# A nanobody on a helical, phenylalanine-rich surface: questions and answers

## The site and the starting nanobody

What chemical problem does this site pose? The target is a Nitrosopumilus output domain-containing protein from Thermococcus, and the sequence used may be one domain of it. The chosen site lies on helices and is mostly nonpolar: phenylalanines, leucines and an isoleucine, with small alanines among them and a few polar or charged residues. A binder has to cover the greasy part with side chains of suitable size and still satisfy the polar groups it meets.

The binder is a nanobody, a single antibody domain that makes contact through three loops (CDR1, CDR2 and CDR3) and part of its framework. No experiment stands behind this account: the structures and all effects on binding are computed.

Target sequence: MSDPRVGSAMVTATAKEILRRLGRPFEATITAYLNSKYDKGIEIIEEDPRKFYSALKELFGEFAAKIFIYNLVAELHLPVKSTEIEDLLQILEEYIGG

Starting nanobody: QVQLQESGGGLVQAGGSLRLSCAASGRTLSDYAMGWFRQAPGTEREFVAAIIWSSGSAYYADSVKGRFTISIDKAKNTVYLQMNSLKPEDTAVYYCAALGSDESLFLKAYWGQGTQVTVSS

Predicted starting complex, target first:
């Protein structure tokens, strides 16, 4: 049985896995950023993927942030019809809300 | 493409201060987050502090907040870590890191060689 809470947790887990494959400093750095700005960790992506994207963009640049979101959507096996960041964020928002 | 060289490590008594430097060459750092990490024997490398080069915004591990300050000198292409009120637990090799994407489109971490900090009790 699918539970919206379980689907949202999969987004966080997948994001952490991608960060860990890039190297430990990336997860640690974005976690420190999110804690400072929002008193949250990586799980903020379950509440507001756009805040998470903005954090990636500020820390690592827009280009890297877009690639990260694309990889996240792809690894969640979500339907990707476009590489535009707005479309990708919308897909994530629908997945989290569903 | 980015070369990082740490300096400023050494032996210091507990309660003392030390300033680490990280000189960068090869590329400008305008699109990078810069960080300091440390590794004690038998442990994994852990986060200490980070600064966003463009904005100067800084972030710290809880264990060092209020004692350590990360800063940049853009003219010298250098990142600093001012370490005050040092404790034996701060003993580690300190590594500078540059975090960002390069022309390969992937996020990469560039590391220095490390500088030893030893805090005696």
């Amino acid at each position: 049985m699918s539970d919206p809470r379980v689907g949202s947790a999969m987004v966080t887990a997948t994001a952490k896995e991608i960060l860990r494959r890039l190297g430990r400093p990336f997860e640690a750095t974005i976690t420190a950023y999110l804690n400072s700005k929002y008193d949250k960790g990586i799980e903020i992506i379950e509440e507001d993927p756009r805040k998470f994207y903005s954090a990636l963009k500020e820390l690592f640049g827009e280009f890297a942030a877009k690639i990260f979101i694309y990889n996240l959507v792809a690894e969640l096996h979500l339907p990707v019809k476009s590489t535009e960041i707005e479309d990708l964020l919308q897909i994530l928002e629908e997945y989290i809300g569903g | 493409q980015v070369q990082l060289q740490e300096s400023g490590g050494g032996l210091v008594q507990a309660g003392g201060s030390l300033r680490l430097s990280c000189a960068a060459s090869g590329r400008t750092l305008s699109d990078y987050a810069m960080g300091w990490f440390r590794q004690a024997p038998g442990t994994e490398r852990e986060f200490v502090a980070a600064i966003i080069w463009s904005s100067g915004s800084a972030y710290y591990a809880d264990s060092v907040k209020g004692r350590f300050t990360i800063s940049i000198d853009k003219a010298k292409n250098t990142v600093y870590l001012q370490m005050n009120s040092l404790k034996p637990e701060d003993t580690a090799v300190y590594y500078c890191a540059a975090l960002g994407s390069d022309e390969s489109l992937f996020l990469k971490a560039y590391w220095g060689q490390g500088t030893q900090v030893t805090v005696s009790s």

Binder residues are numbered sequentially along the chain, not by an antibody scheme. In the starting model, CDR3 residues L99, L107 and A109 meet the target around F26, while L105 packs against F63. CDR2 residues I52 and Y59 lie against Y33 and its neighbours, and CDR1 residue A33 sits on L59. From the framework, F47 covers A28 and A32, F37 and W111 pack on P25, and E44 forms a salt bridge with R24.

Each candidate below carries one or two replacements and is compared with the template, the best design so far. It becomes the new template only if it is predicted to be better.

## CDR3 and the phenylalanine patch

What happens when a CDR3 leucine is cut back to alanine, L99A?

Prediction: the candidate is far inferior by the score, and the template stays as it is. In the template, L99 packs on target residues P25, F26, T29 and F60. With A99 the model finds no placement it can trust. The likely reason is size: alanine is too small to fill the space among these four residues.

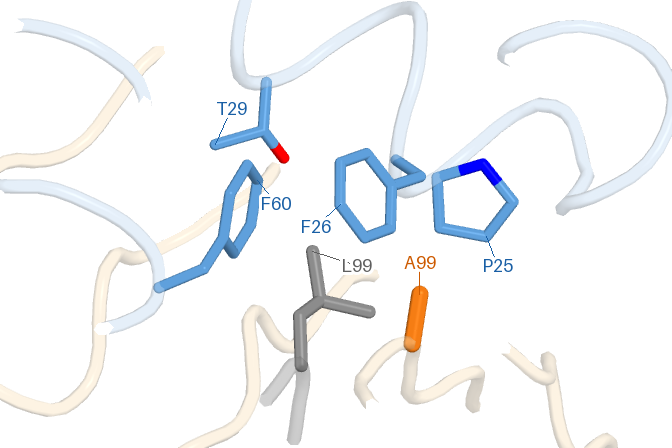
Close-up of L99A, with the old side chain in gray, the new one in orange and target residues P25, F26, T29 and F60 in blue. The close-ups each come from a single predicted structure, whose polar contacts are dashed; the text goes by what most predictions agree on, which may be fewer bonds.

Further along CDR3, what does exchanging one branched nonpolar side chain for another do, L105I?

Prediction: the candidate is superior by the score, and I105 is carried forward in the new template. The benefit doesn't come from a contact of its own, since L105 packs on F63 and I105 has no lasting contact with the target. Instead, the neighbouring F106 now packs on L22 and A64. The change may help indirectly, by letting that aromatic ring reach the nonpolar surface.

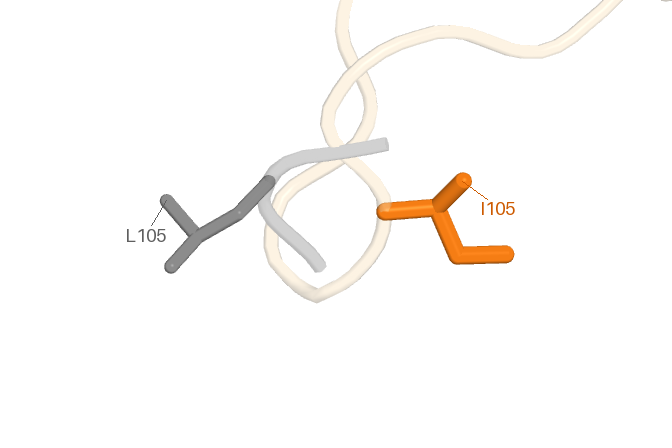
Close-up of L105I, with the old binder laid onto the new pose; no target residue is close enough to be drawn.

## CDR1 and CDR3 around L59, F60 and F26

Can CDR1 use a small hydroxyl group next to the target's L59, as in A33S?

Prediction: the candidate is neutral, so A33 remains in the template. A33 makes only light contact with L59 and F60. S33 uses its side chain to hydrogen-bond to the backbone of L59, yet the score hardly moves. The new bond may be offset by the cost of taking a polar group out of water.

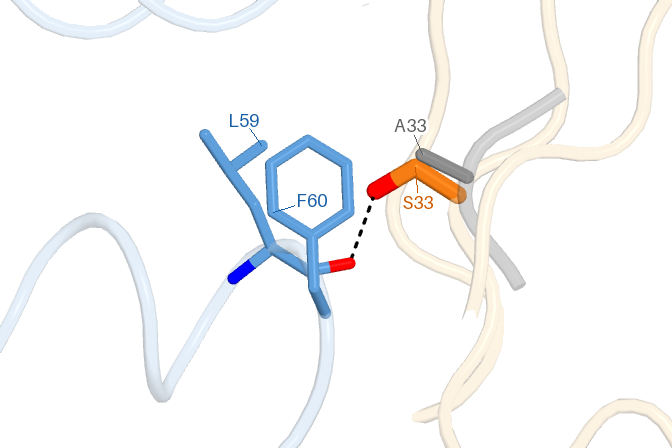
Close-up of A33S, with target residues L59 and F60 drawn.

What if CDR1 takes a proline while CDR3 gives up an aromatic ring, D31P/F106L?

Prediction: this pair is much less likely to bind, by the model, and neither replacement is kept. D31 only grazes L59 and F60, whereas F106 packs on L22, A64, I67 and F68. The model reaches no dependable pose for the pair. Proline restricts the backbone and leucine lacks the flat ring, so either could be at fault; this candidate can't say which.

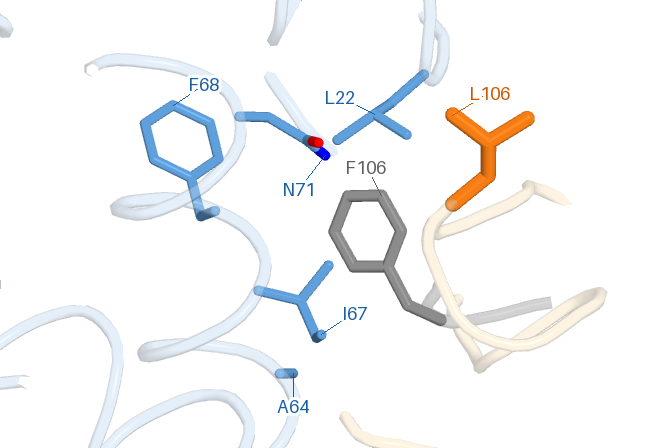
Close-up of F106L, with target residues L22, A64, I67, F68 and N71 drawn.

Does it matter if the acidic side chain in CDR1 is one carbon longer, D31E?

Prediction: binding strength is expected to stay about the same, and D31 is retained. D31 has slight contact with L59 and F60, and E31 has slight contact with F60 alone. The charge is unchanged and neither side chain is buried against the target, which probably explains the flat result.

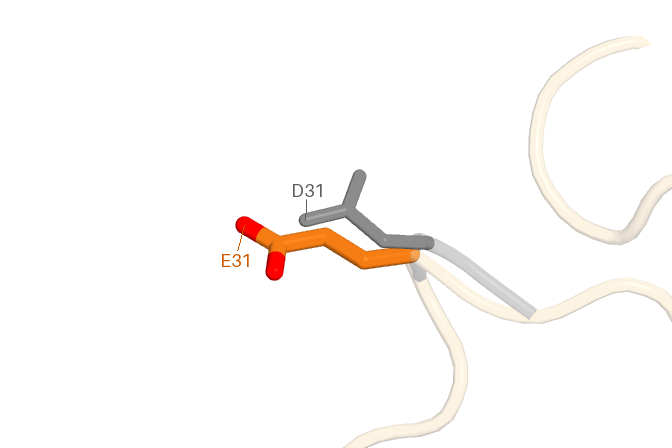
Close-up of D31E; no target residue is close enough to be drawn.

Near the end of CDR3, can one positive side chain stand in for another, K108R?

Prediction: the exchange is neutral, and K108 stays. Both lysine and arginine lie only loosely against F26. Framework residue F47 also gains packing on T29, with no visible benefit to the score. Keeping the same charge at a lightly used position plausibly leaves little to change.

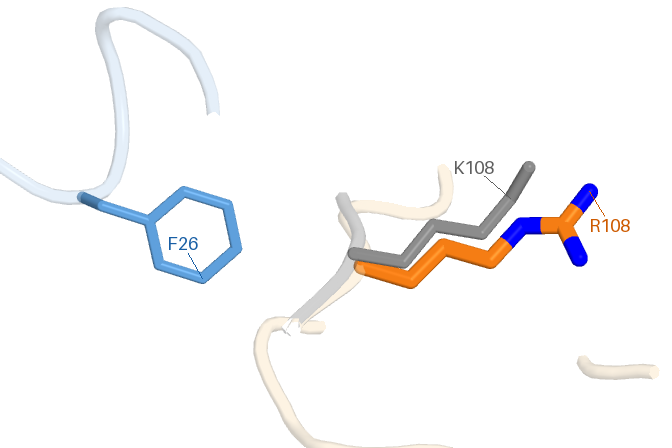
Close-up of K108R, with target residue F26 drawn.

What if CDR1 becomes bulkier while CDR2 becomes polar, A33L/I52N?

Prediction: the pair is strongly deleterious, and the template is unchanged. A33 touches L59 and F60 lightly, and I52 packs on E58 and L59. With both replacements, the model no longer places either side chain with confidence. Leucine may be too large for its position, or asparagine too polar for its own, and the pair leaves the two explanations tangled.

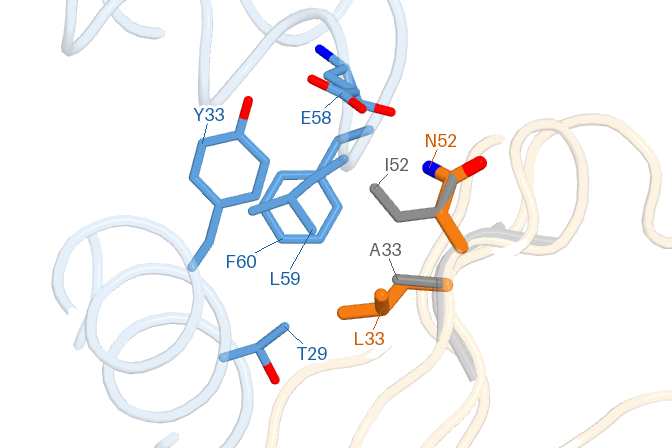
Close-up of I52N and A33L, with the variant laid onto the earlier design's pose and target residues T29, Y33, E58, L59 and F60 drawn.

How does CDR1 respond when a tyrosine gives way to a branched nonpolar residue, Y32I?

Prediction: the candidate is far inferior by the score, and Y32 is kept. The contacts don't account for this, because Y32 and I32 both brush against L59 and no other change appears. Tyrosine's ring and hydroxyl may matter within the nanobody itself, perhaps by supporting the loop, but that is only a guess.

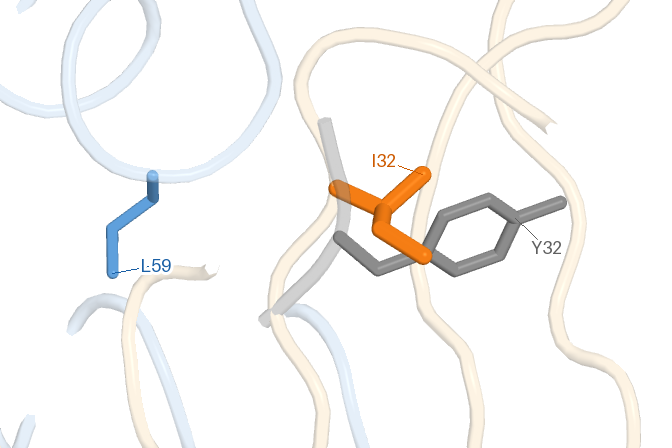
Close-up of Y32I, with target residue L59 drawn.

## Where the three loops meet the helices

What follows from placing a long positive side chain in CDR2 and an aromatic one in CDR3, I52R/G100Y?

Prediction: the pair is predicted to weaken binding, and the template holds. I52 leaves E58 and L59, and R52 packs on G61 instead. G100 lightly touches F26, but Y100 finds no stable partner. The whole pose shifts: D31 gains F63, F37 gains F26 and R45 gains P25, while F47 loses A28 and A32, and Y59 loses A32. Two large side chains in place of smaller ones may force this move, though their separate effects are unknown.

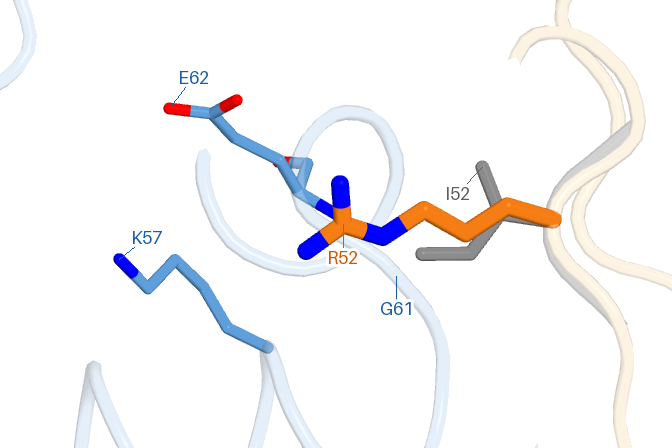
Close-up of I52R, with the old binder laid onto the new pose and target residues K57, G61 and E62 drawn.

Back in CDR1, what does a side chain with both a hydroxyl and a methyl group do, A33T?

Prediction: the candidate is more likely to bind, by the model, and T33 enters the template. A33 has only light contact with L59 and F60. T33 hydrogen-bonds through its side chain to the backbone of L59 and also packs on L59, while F47 gains T29. Serine offers the same hydrogen bond without a gain, so the extra methyl and its packing probably make the difference.

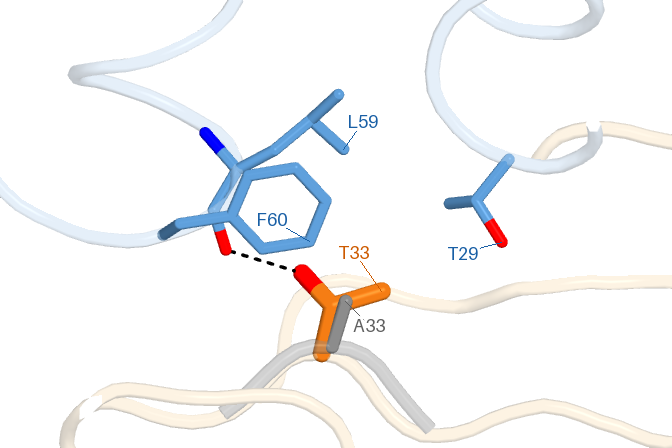
Close-up of A33T, with target residues T29, L59 and F60 drawn.

Can CDR1 do without its negative charge at position 31, D31S?

Prediction: no real change is expected, and D31 stays. D31 makes slight contact with F60, and S31 makes slight contact with L59 and F60. Like the glutamate tried here earlier, serine suggests that this position contributes little through either charge or size.

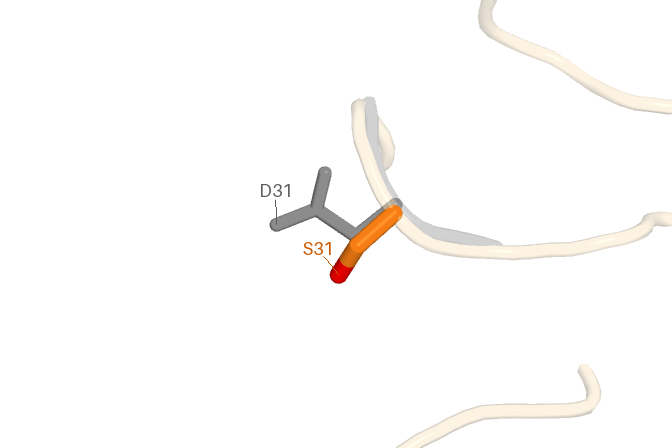
Close-up of D31S; no target residue is close enough to be drawn.

What if CDR2 loses a large aromatic side chain while CDR3 swaps leucine for the unbranched methionine, Y59A/L99M?

Prediction: the pair is beneficial, and both replacements are carried forward. Y59 packs on A32, Y33 and S36; the much smaller A59 keeps A32 and Y33. M99 covers P25, F26, T29 and F60, exactly the set that L99 covers. The contact lists show no clear source for the gain. Methionine's flexibility may suit this patch, but the credit can't be divided between the two.

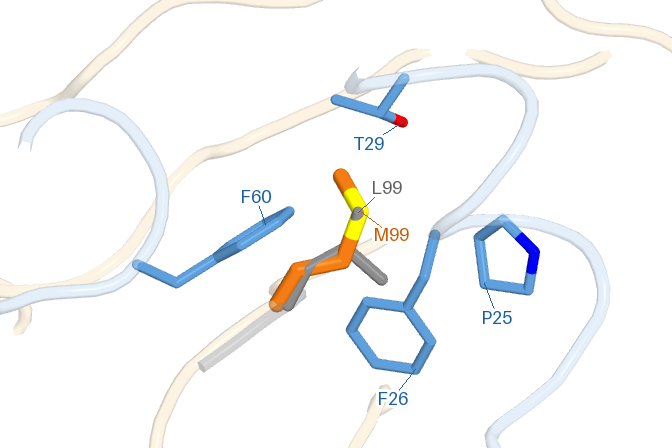
Close-up of L99M, with target residues P25, F26, T29 and F60 drawn.

## Position 33 and the CDR3 patch

Can CDR1 accept a full aromatic ring at its contact with L59, T33Y?

Prediction: the candidate is far inferior by the score, so T33 remains. Y33 of the binder packs on F26, L59 and F60, more residues than T33 reaches, but it loses the hydrogen bond to the L59 backbone. The pose shifts too. D31 gains F63, F37 gains F26 and R45 gains P25, while F47 loses A28, T29 and A32. The ring is probably too bulky to fit without displacing the rest of the nanobody.

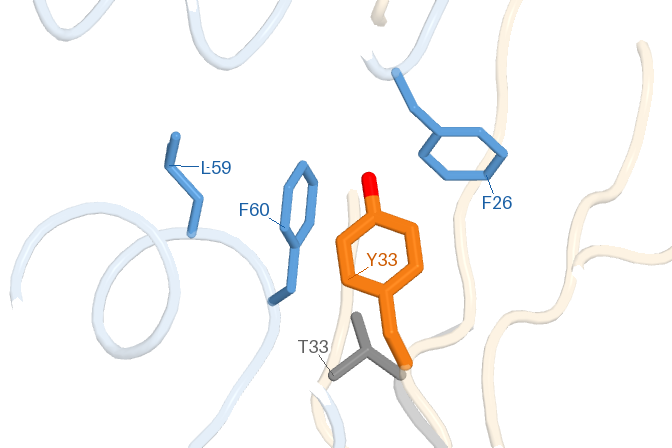
Close-up of T33Y, with the old binder laid onto the new pose and target residues F26, L59 and F60 drawn.

Does a large aromatic side chain help near the end of CDR3, A109W?

Prediction: the candidate is less likely to bind, by the model, and A109 is kept. A109 packs on F26, and W109 adds P25. Elsewhere, the backbone of A58 hydrogen-bonds to S36, and K65 hydrogen-bonds to N35. Against these gains, M99 loses P25 and F106 loses F68. Tryptophan's bulk may crowd the CDR3 side chains that already cover this patch.

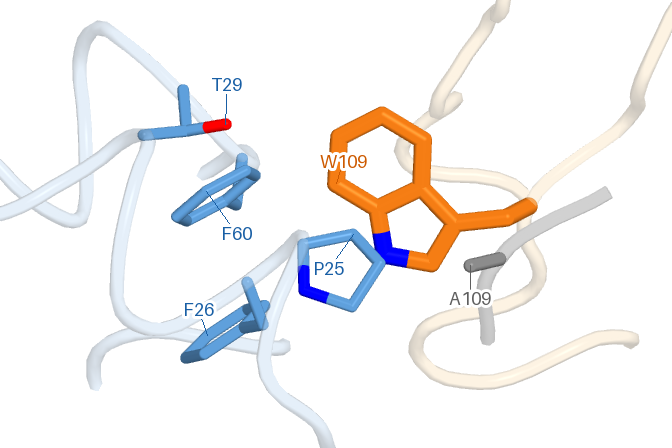
Close-up of A109W, with target residues P25, F26, T29 and F60 drawn.

What does a polar side chain do at the centre of the CDR3 contact, M99N?

Prediction: binding is expected to weaken greatly, and M99 stays. M99 packs on P25, F26, T29 and F60, but N99 holds only F26 and F60. F47 also loses T29, and A59 loses Y33. Asparagine is shorter and polar, a poor match for a mostly nonpolar patch.

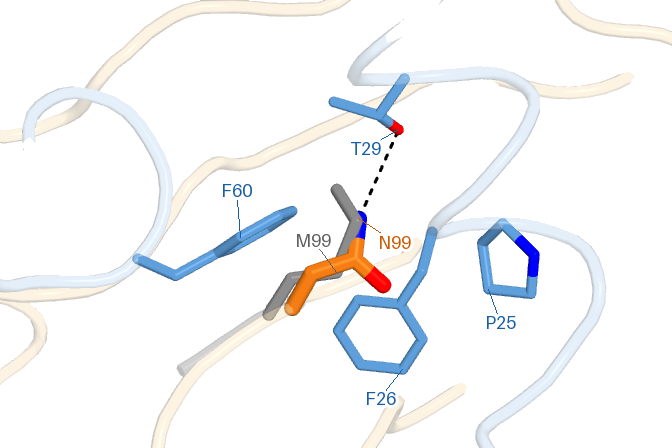
Close-up of M99N, with target residues P25, F26, T29 and F60 drawn.

Would a larger, purely nonpolar side chain suit CDR1 beside L59, T33L?

Prediction: the replacement is strongly deleterious, and the template keeps T33. T33 combines a hydrogen bond to the L59 backbone with packing on the L59 side chain. For L33 the model offers no pose worth relying on. Size is the likelier problem, because alanine, which also lacks a hydroxyl, is tolerated here in earlier templates.

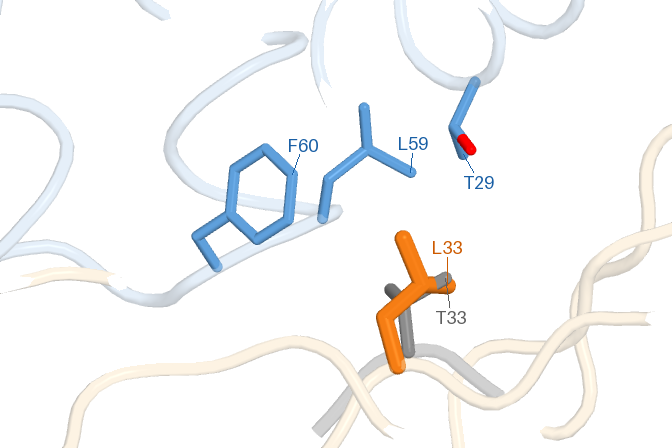
Close-up of T33L, with target residues T29, L59 and F60 drawn.

## CDR2, CDR3 and the E58 side

How much does CDR2 depend on its isoleucine, I52A?

Prediction: the candidate is neutral, and I52 stays in the template. I52 packs on Y33, E58 and L59, whereas A52 only skims E58. Other contacts appear: D31 packs on G61, and S55 and S57 each hydrogen-bond to E58. These polar contacts may make up for the lost nonpolar packing.

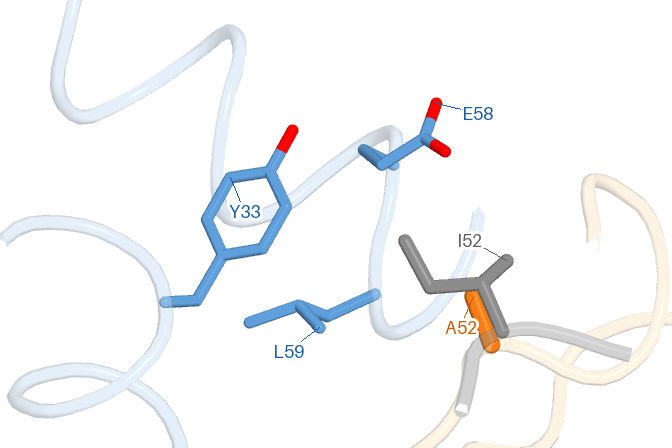
Close-up of I52A, with target residues Y33, E58 and L59 drawn.

Can CDR3 gain from a tyrosine facing F63 and A64, S101Y?

Prediction: the score is essentially level, and S101 is retained. S101 lies loosely near F60, F63 and A64, while Y101 packs firmly on F63 and A64. The added contact brings no predicted advantage, perhaps because holding a large side chain in place has its own cost.

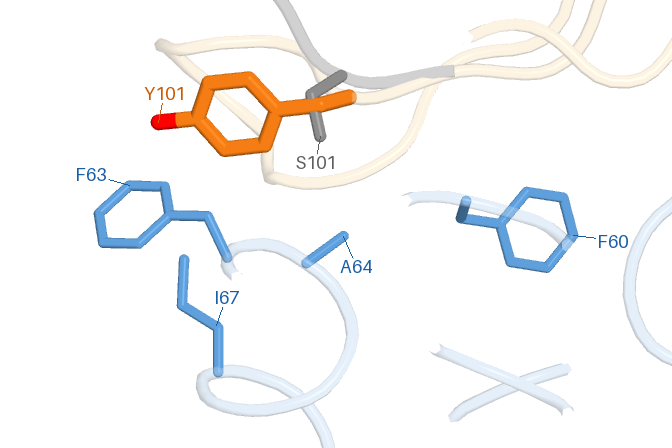
Close-up of S101Y, with target residues F60, F63, A64 and I67 drawn.

What if CDR1 takes a long nonpolar side chain while CDR2 takes a small polar one, T33M/A59S?

Prediction: the pair is far inferior by the score, and neither replacement is adopted. M33 packs on F26 and F60 but gives up both of T33's contacts with L59. S59 trades packing on A32 and Y33 for a faint touch on L59. In the shifted pose, M99 gains L22, S101 gains F63 and L107 gains F68, while F47 loses A28 and A32, and I52 loses Y33. Methionine's length may drive the shift, but serine's share remains unknown.

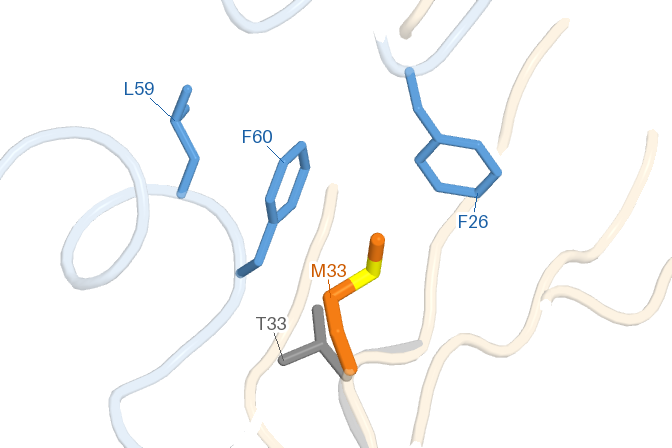
Close-up of T33M, with the old binder laid onto the new pose and target residues F26, L59 and F60 drawn.

## The best design

Which design is left standing? It is the template carrying A33T, Y59A, L99M and L105I. It is far superior to the starting nanobody by the score, and its modelled interface is confident.

Best design: QVQLQESGGGLVQAGGSLRLSCAASGRTLSDYTMGWFRQAPGTEREFVAAIIWSSGSAAYADSVKGRFTISIDKAKNTVYLQMNSLKPEDTAVYYCAAMGSDESIFLKAYWGQGTQVTVSS

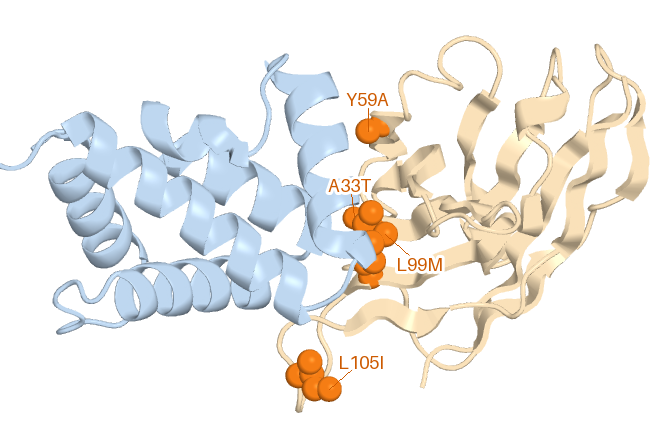
The whole final complex, with the target in pale blue, the binder in pale orange and the side chains that differ from the start shown as orange spheres.

## What this target wants from a binder

Which positions carry the interface, and what does each need? The predictions favor a sizeable, flexible nonpolar side chain at position 99, over P25, F26, T29 and F60. Leucine and methionine both serve, while alanine and asparagine fare badly. Methionine's edge over leucine is unproven, because it arrives together with Y59A.

Position 33 favors a small side chain, with threonine best: it bonds to the L59 backbone and packs on L59. Leucine and tyrosine are strongly disfavored there, and methionine fails in a pair.

F106 appears valuable against L22, A64, I67 and F68, though its only replacement is tested alongside D31P. Isoleucine at 105 is favored, apparently through an indirect effect. Y32 is worth keeping even though its contacts don't show why, and A109 is preferred to tryptophan.

Position 52 tolerates alanine; arginine and asparagine appear there only in losing pairs, so their own effects are unresolved. At position 59, alanine belongs to a winning pair and serine to a losing one. Positions 31, 101 and 108 accept the single replacements tried, with little effect.

In the framework, F47 on the small residues A28, T29 and A32, F37 and W111 on P25, and E44 paired with R24 are all part of the modelled interface, but none is varied here.

What should a designer avoid? The predictions warn against bulk at position 33, and against a small or polar side chain at position 99. They also caution against counting contacts: T33Y, A109W and S101Y each add some, and none is predicted to improve binding.